# An antibody Fv against a DUF370 protein

An aspartate in a surface loop is the most distinctive residue of this site: in the starting complex, both antibody chains reach for it. It belongs to a DUF370 domain-containing protein from a Bacillota bacterium, and the sequence used may be a single domain.

Target: MFLHLGGSTIIPAEEVIMILDLKSARQSKITMELISLLEAEGMIAEASPGVHKSLTITDDKAYLSPISSVTLKNRLHFWLGSEKEG

Starting Fv: VH: QVQLQQSGAELMNPGASVKISCKSTGYNIIFFTMEWVKQRPGHGLEWMGEINGRNGKTNHNEKFKGKAIFTADASSNTAYMELSSLTSEDSAVYYCARKIPFFRGRLRYWGQGTLVTVSA VL: DVLMTQTPLSLPVSLGDQASISCRSSQTLQTSNGKNYLEWYLQKPGQSPKLLIYKASNRFSGVPDRVSGSGSGTDFTLKISRVEAEDLGVYYCFQLFHLPATFGGGTKLEIK

Computed backbone of the complex, before any changes:
């Protein structure tokens, strides 16, 4: 199963480590330092241009997405649920 | 610029303990795991274990459980490895290396190594 | 524990030769989505190891094109198309996909 992050960016759902809400992240010194580190390591990629609402972290890259963290988490939850409905 | 600066060479008596430091510059160690690697003369590299700088969780190579203790101090940005009950088998160069926790490798930054010599 | 077997242990070459180093793991290093978590490091005398290749075939920044990695599952190869003096040293394969992390035994690339 794949998770669509916007534009042509699609990643395997099982590679998702965490999904951050960027509005909330800006209220956390520790979260902003993590994002800065990921940027310094060249891990940040844009799923599509424009205003970003979420950061999806995998073991390869961290993707800036215009899709909210809630929507992306719901898509992952639906993916897991559809496997059970089977 | 990221550097890992290790403490200097140690000449130790058998049965003693030694504590090696690994100071990170740049980002705080709470964002990394610190990996520890042993290299005896004429032998290859051997992974000893790791410590997560944020929560202090450790993973040991079973061979070194009981021999090595890992600690981390976020306030000094330093990780430590303590070796106990030293024998000639512990004479080696010891490296620290820094990893982002959710990477499965990519040990980009290494300390310069610390030579431990256990005298007869 | 994942056993990492490197061959050969010593690889004497002339400058300009092609070099090939094998690493075999006792367990698969491949994920269900086809990623292979095998790395190659070079250690020159008196220096710390340096990362060359990650995920089997990705060259780390600053590694020349003549150095390449390939393989999947349990069988991996490092190749140097034309050996230069800066390529000499001991090469290690490495995995941290399974705990405990393990290195191969090393391959010394040296002049004949």
């Amino acid at each position: 199963m794949f998770l669509h992050l916007g534009g042509s960016t699609i990643i395997p759902a099982e590679e998702v480590i965490m999904i951050l809400d960027l509005k909330s992240a800006r209220q956390s010194k520790i979260t902003m330092e993590l994002i800065s580190l990921l940027e310094a390591e060249g891990m940040i990629a844009e799923a599509s241009p424009g205003v970003h609402k979420s950061l999806t972290i995998t073991d390869d890259k961290a993707y800036l997405s215009p899709i909210s963290s809630v929507t992306l988490k719901n898509r992952l939850h639906f993916w897991l649920g559809s496997e059970k409905e089977g | 610029q990221v550097q890992l600066q290790q403490s200097g060479a140690e000449l130790m008596n058998p049965g003693a303990s030694v504590k090696i430091s690994c100071k990170s510059t740049g980002y705080n160690i709470i964002f990394f795991t610190m990996e520890w690697v042993k290299q005896r003369p004429g032998h290859g590299l051997e992974w000893m274990g790791e410590i997560n700088g944020r929560n202090g969780k450790t993973n040991h190579n079973e061979k070194f459980k009981g021999k090595a203790i890992f600690t981390a101090d976020a306030s000094s940005n330093t990780a430590y490895m303590e070796l106990s009950s030293l024998t000639s088998e512990d004479s080696a160069v010891y490296y620290c290396a820094r990893k982002i926790p959710f990477f499965r490798g990519r040990l980009r930054y290494w300390g310069q190594g610390t030579l431990v010599t256990v005298s007869a | 524990d994942v056993l990492m077997t490197q061959t050969p242990l010593s690889l004497p070459v002339s400058l300009g030769d092609q070099a090939s180093i094998s690493c075999r793991s006792s367990q698969t290093l491949q994920t269900s989505n086809g990623k292979n978590y095998l790395e190659w490091y070079l250690q020159k005398p008196g220096q710390s190891p340096k990362l060359l290749i990650y995920k089997a075939s990705n060259r780390f920044s600053g590694v020349p094109d003549r150095v390449s990695g390939s393989g999947s599952g349990t069988d991996f190869t490092l190749k140097i198309s034309r050996v230069e003096a800066e390529d000499l040293g001991v090469y290690y394969c490495f995995q941290l996909f399974h705990l405990p992390a393990t290195f191969g035994g090393g391959t010394k690339l040296e002049i004949k």

All structures and binding effects here come from computational prediction, not from experiment. Numbering runs sequentially along each chain, and binder residues are labelled VH or VL.

The aspartate, target D59, forms an acidic patch with D60 and E15, which faces CDR-H3 and the light chain. CDR-H1 lies against a helical surface around target L34 and L37. Each variant is compared with the parent sequence, the best design so far.

## VH F31Q

VH F31 rests on target I30, E33, L34 and L37. For F31Q, the predicted binding verdict is neutral. The glutamine finds no lasting contact, and the pose shifts: VH Y27 loses its hydrogen bonds to target S36, while VH P101 and F102 move onto target L34. This repacking may compensate for the missing ring.

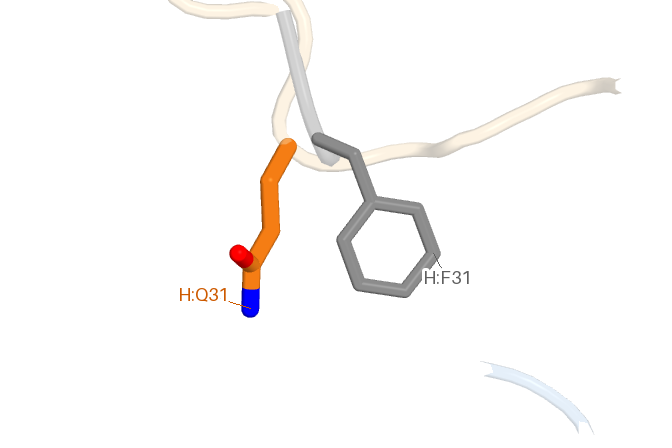
VH F31Q, with the old binder laid onto the new pose and no target residue near enough to draw; close-ups show old side chains in gray, new ones in orange and target residues in blue. Only one of the repeated predictions is pictured each time, with dashes for its possible hydrogen bonds; the description keeps to bonds found in a majority of the models.

## VH F31Q + VH F103E + VL Y37G

Alongside VH F31 on the helix, this variant changes VH F103, which contacts target M43 and D59, and VL Y37, which hydrogen-bonds to D59. The substitutions leave the predicted hold on the target looser. No reliable pose emerges. Removing three rings and placing a carboxylate near D59 are plausible costs, but they cannot be separated.

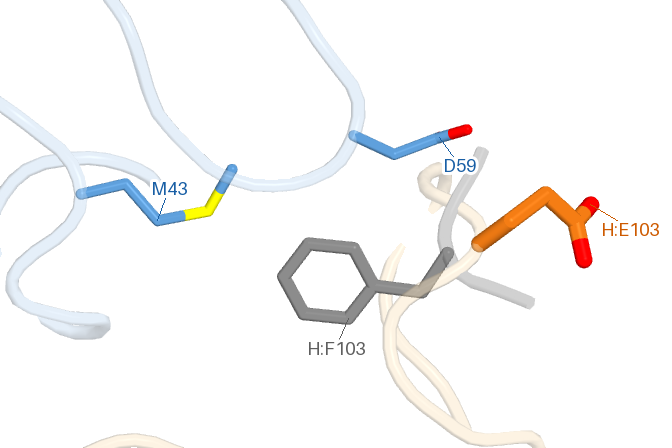
VH F103E with target M43 and D59.

## VL Y37F

This substitution removes only the hydroxyl that bonds to target D59. The resulting Fv is predicted to bind about as tightly as the parent sequence. The phenylalanine just grazes D59, while VL K35 gains a salt bridge to it, perhaps making the hydroxyl dispensable.

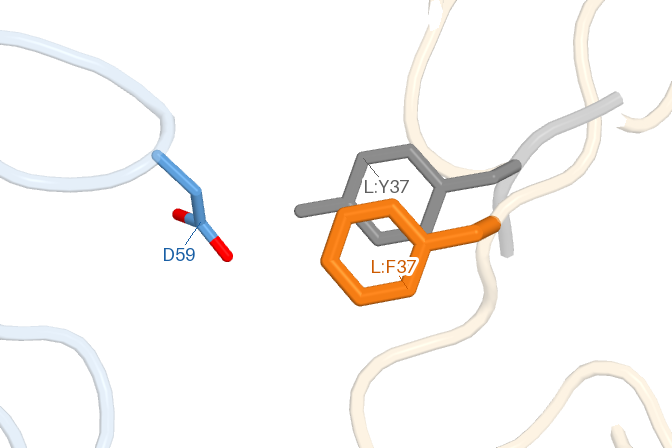
VL Y37F with target D59.

## VH Y27I + VH F103S + VH R108Q

VH Y27 hydrogen-bonds to target S36 and covers S36, L37 and A40. VH F103 lies on target M43 and D59, and VH R108 pairs with target E41. Predicted affinity after these substitutions is reduced. The isoleucine keeps only L37, and the serine and glutamine hardly reach the target. VH F31 and F32 also leave L37, so the cost may be spread across the interface.

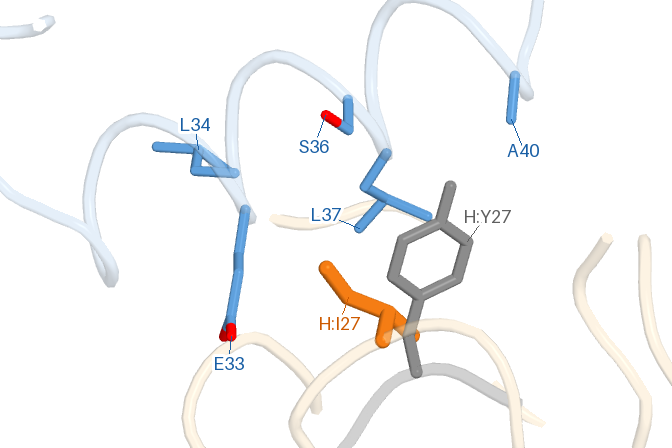
VH Y27I with target E33, L34, S36, L37 and A40.

## VL K35H

VL K35 forms salt bridges with target E15 and D60. With K35H, the modelled binder holds the target about as firmly. The histidine hydrogen-bonds to E15 and lies against it, while VL K55 switches from target D60 to D59. The acidic patch seems to accept several arrangements of partners.

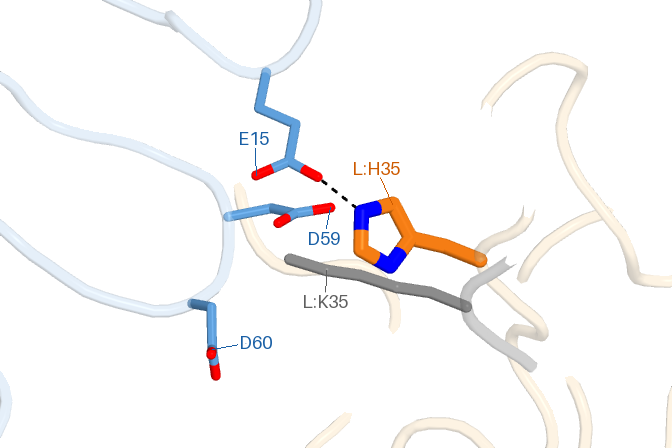
VL K35H with target E15, D59 and D60.

## VH P101S + VH L107K + VL L38P

None of the three original residues touches the target consistently. When the substitutions are introduced, the predicted complex is tighter, and this variant becomes the parent sequence.

The new residues make no steady contact either, but their neighbors engage. VH F102 reaches target L34, VH F103 reaches target I17, and VH I30 meets the target's own I30, although VH R104 loses its salt bridge to target D59. Exchanging prolines changes backbone freedom and may reseat the loops. No single substitution can be credited.

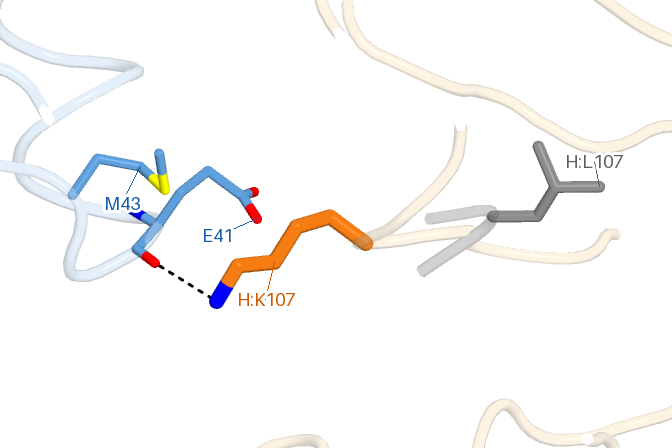
VH L107K with target E41 and M43, the old binder laid onto the new pose.

## VL T31N

VL T31 has no lasting target contact. The computed verdict on T31N is neutral. The asparagine also stays clear, although VL S32 gains a hydrogen bond to target E14 and VL N33 meets target P12. These peripheral gains bring no evident benefit.

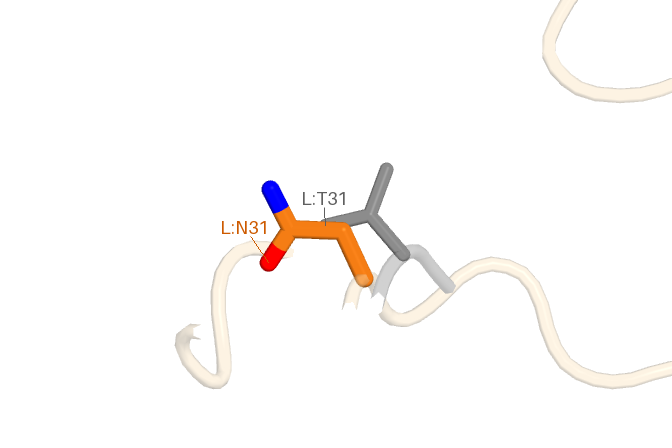
VL T31N, with no target residue near enough to draw.

## VH Y27I

Here the tyrosine over target S36, L37 and A40 is replaced alone. Y27I leaves the predicted hold looser than that of the parent sequence. Isoleucine touches only L37, the VH N28 backbone loses its hydrogen bond to target E33, and VH F102 leaves target I57. Hydrophobicity alone appears insufficient: a short, branched side chain probably cannot span the helix as tyrosine does.

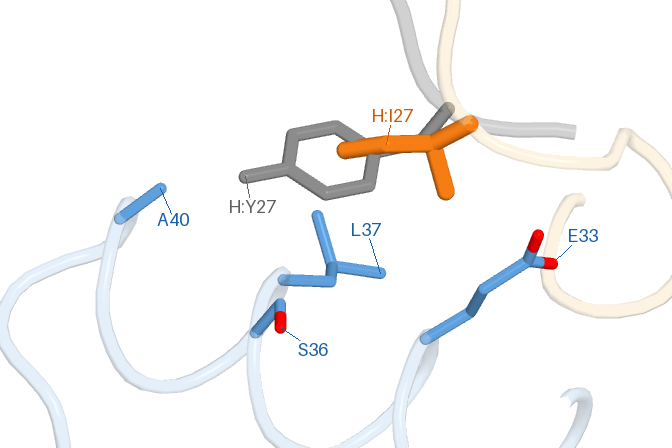
VH Y27I with target E33, S36, L37 and A40.

## VH N28S + VH F31G + VH K107Y

VH N28 bonds through its backbone to target E33, VH F31 covers the helix from target I30 to L37, and VH K107 has no steady contact. This variant is predicted to be a far looser binder. Serine keeps the backbone bond and tyrosine adds no contact, while glycine only skims target I30. Lost packing at VH position 31 is a likely contributor, though glutamine was tolerated there in a shifted pose, and the other substitutions may share the cost.

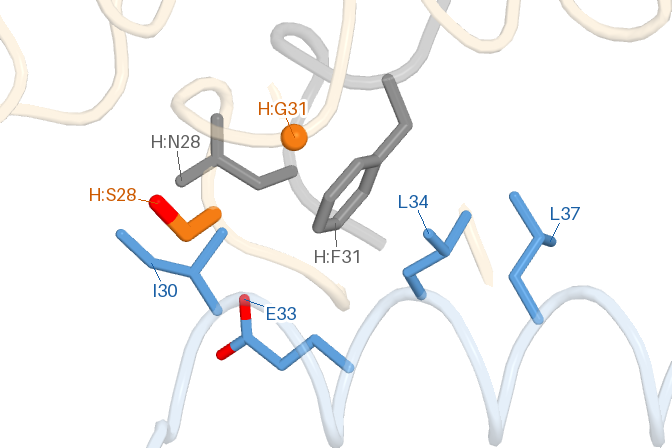
VH F31G and N28S with target I30, E33, L34 and L37.

## VH Y27S + VH F31L + VL N33D

VH Y27 and F31 both lie on target L37 and its helix, while VL N33 touches target E14 and hydrogen-bonds to E15. Computed affinity drops sharply. Serine scarcely reaches the helix, leucine keeps target I30, E33 and L34 but misses L37, and VH I100 leaves L37 too. The new aspartate sits near E14, like charge against like. Uncovering L37 and adding repulsion could both contribute.

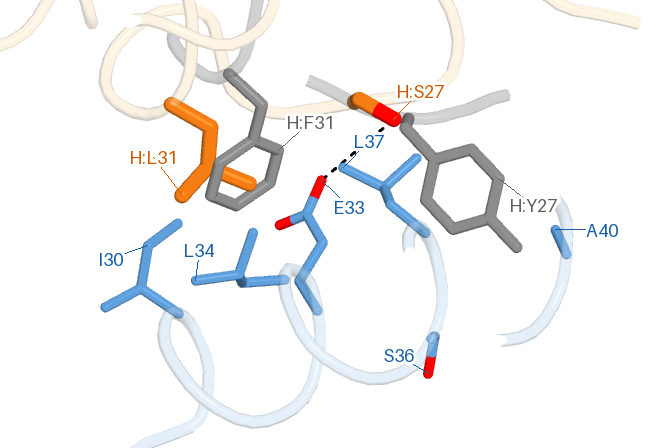
VH F31L and Y27S with target I30, E33, L34, S36, L37 and A40.

## VH N28H

VH N28 contacts target E33 through its main chain. With N28H, the binder is expected to hold about as firmly. The bond survives, as suits an interaction that needs no particular side chain. VH Y27 loses target A40 and its bond to the S36 backbone without evident cost.

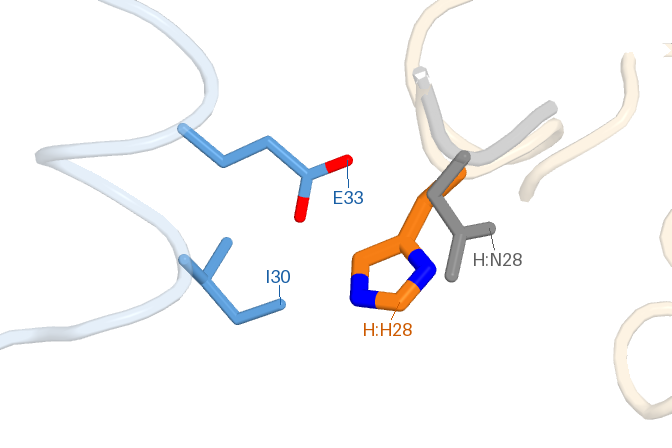
VH N28H with target I30 and E33.

## VH F102L

VH F102 sits among target I17, M18, L34 and I57. When F102L is introduced, the modelled complex is essentially no different in strength. Leucine retains L34 and I57, suggesting that this nonpolar patch does not require an aromatic ring.

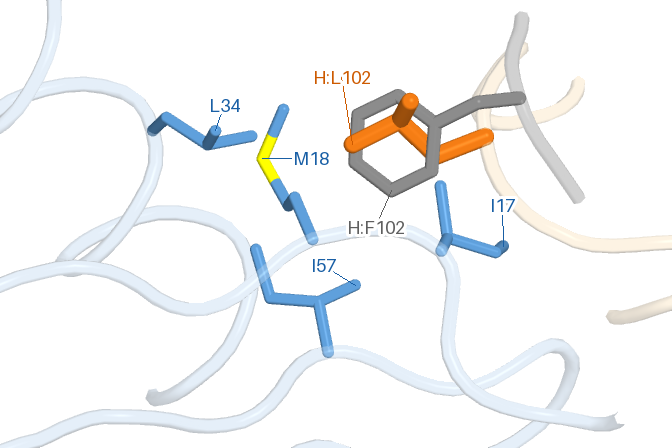
VH F102L with target I17, M18, L34 and I57.

## VH F102L + VH F103I + VL K35N

Next to VH F102 in its nonpolar patch, VH F103 contacts target I17, L38, M43, I57 and D59. VL K35 pairs with target E15. The predicted verdict is neutral. Leucine touches I17, M18 and I57, isoleucine keeps M43 and D59, and asparagine only brushes E15. The remaining hydrophobic contact may suffice, helped by a new bond from the VH R104 backbone to D59.

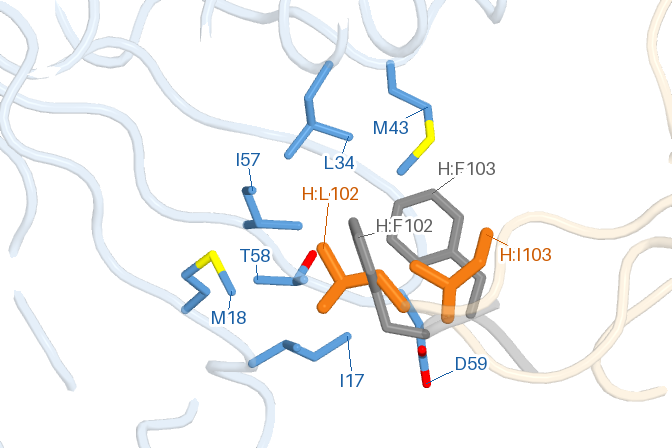
VH F103I and F102L with target I17, M18, L34, M43, I57, T58 and D59.

## VH R106N

VH R106 paired with target D60 in the starting design, but in the parent sequence it only grazes M43, D59 and D60. R106N leaves the predicted hold tighter, and this variant becomes the parent sequence.

The asparagine itself merely brushes M43. Elsewhere, VH R98 gains a salt bridge to target E41, VH F102 reaches target L38, and VH F103 trades target I17 for T58. Removing a long, poorly engaged arginine may let CDR-H3 settle better. The gain comes despite VH Y27 losing target A40 and its bond to the S36 backbone.

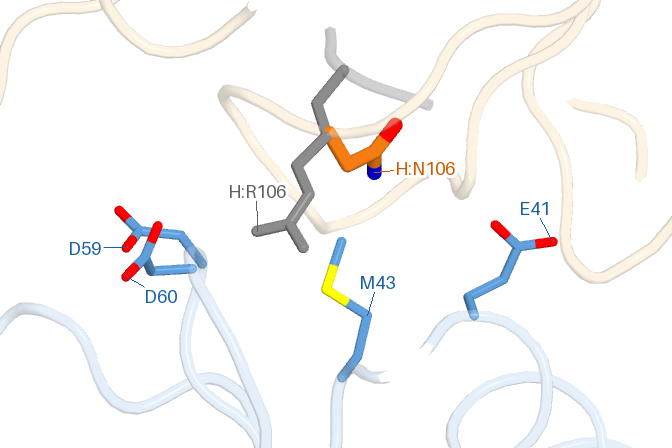
VH R106N with target E41, M43, D59 and D60.

## VH R104K

VH R104 now engages target D59 through packing, a salt bridge and a backbone-to-backbone hydrogen bond. The R104K variant is predicted to bind about as tightly. Lysine preserves all of these, so either long, basic side chain seems to serve.

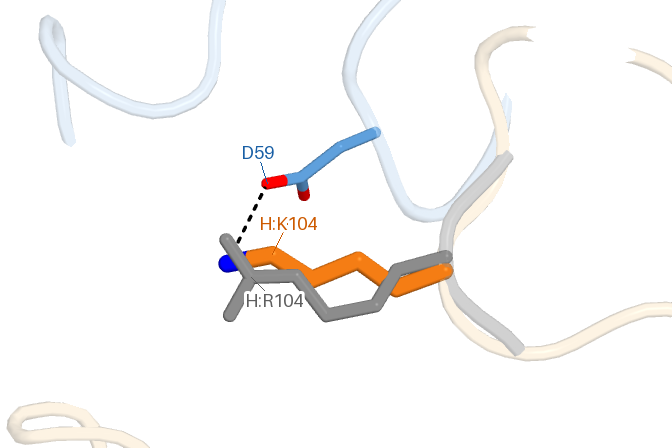
VH R104K with target D59.

## VH N28S + VH R104K + VL F97Y

VH N28 bonds to target E33, VH R104 holds target D59, and VL F97 makes no consistent contact. Predicted affinity is essentially unchanged. Serine and lysine reproduce the old interactions, which probably explains the result, and the new tyrosine stays off the target. VH Y27 regains a hydrogen bond to target S36 without evident benefit.

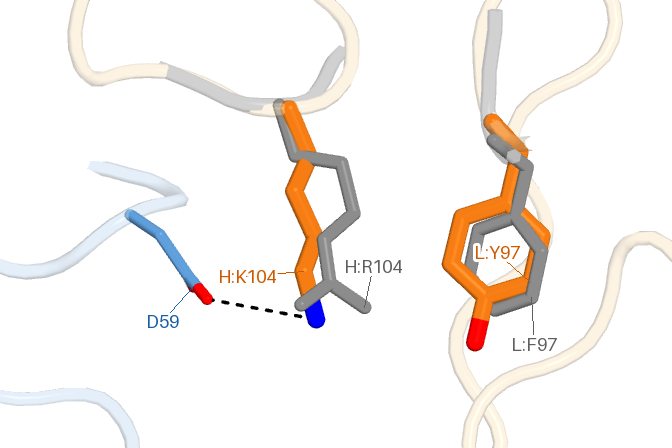
VH R104K and VL F97Y with target D59.

## What this target wants from a binder

The best design carries VH P101S + VH R106N + VH L107K + VL L38P. It is predicted to bind far better than the starting Fv, with moderate confidence in the modelled interface.

Final sequence: VH: QVQLQQSGAELMNPGASVKISCKSTGYNIIFFTMEWVKQRPGHGLEWMGEINGRNGKTNHNEKFKGKAIFTADASSNTAYMELSSLTSEDSAVYYCARKISFFRGNKRYWGQGTLVTVSA VL: DVLMTQTPLSLPVSLGDQASISCRSSQTLQTSNGKNYPEWYLQKPGQSPKLLIYKASNRFSGVPDRVSGSGSGTDFTLKISRVEAEDLGVYYCFQLFHLPATFGGGTKLEIK

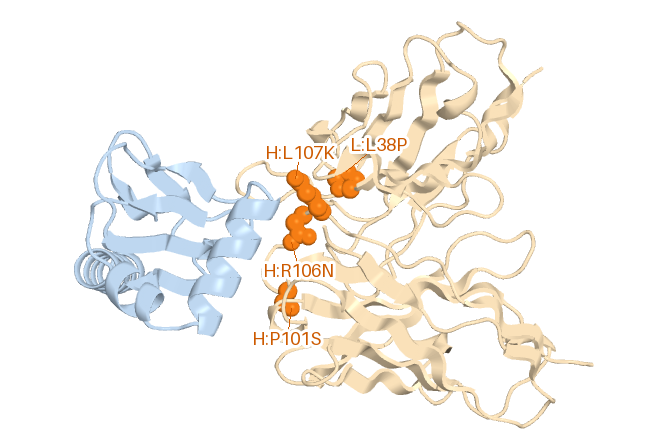
The whole final complex, with the target in pale blue, the binder in pale orange and side chains that differ from the start as orange spheres.

The predictions favor broad coverage of the helix around target L37 by VH Y27, F31, F32 and I100. Tyrosine at VH position 27 has the clearest support, apparently more for its reach than for its hydrogen bonds. VH positions 102 and 103 suit bulky hydrophobic side chains against target I17, L34, L38, M43 and I57, and aliphatic ones are tolerated.

Around that core, basic and hydrogen-bonding residues meet the target's acids. VH R104, or lysine, pairs with D59, VH R98 with E41, and VL N33, K35 and K55 with the patch spanning E14, E15 and D60. Individual partners there are often replaceable, and VH position 28 contributes through its backbone.

The predictions argue against shrinking VH Y27 and, less directly, against stripping several interface rings at once or putting carboxylates beside the target's acids. More positive charge is not always better, since asparagine outperforms arginine at VH position 106. Both predicted gains come from positions with little direct contact, so the residues that shape the loops deserve as much attention as those that touch the target.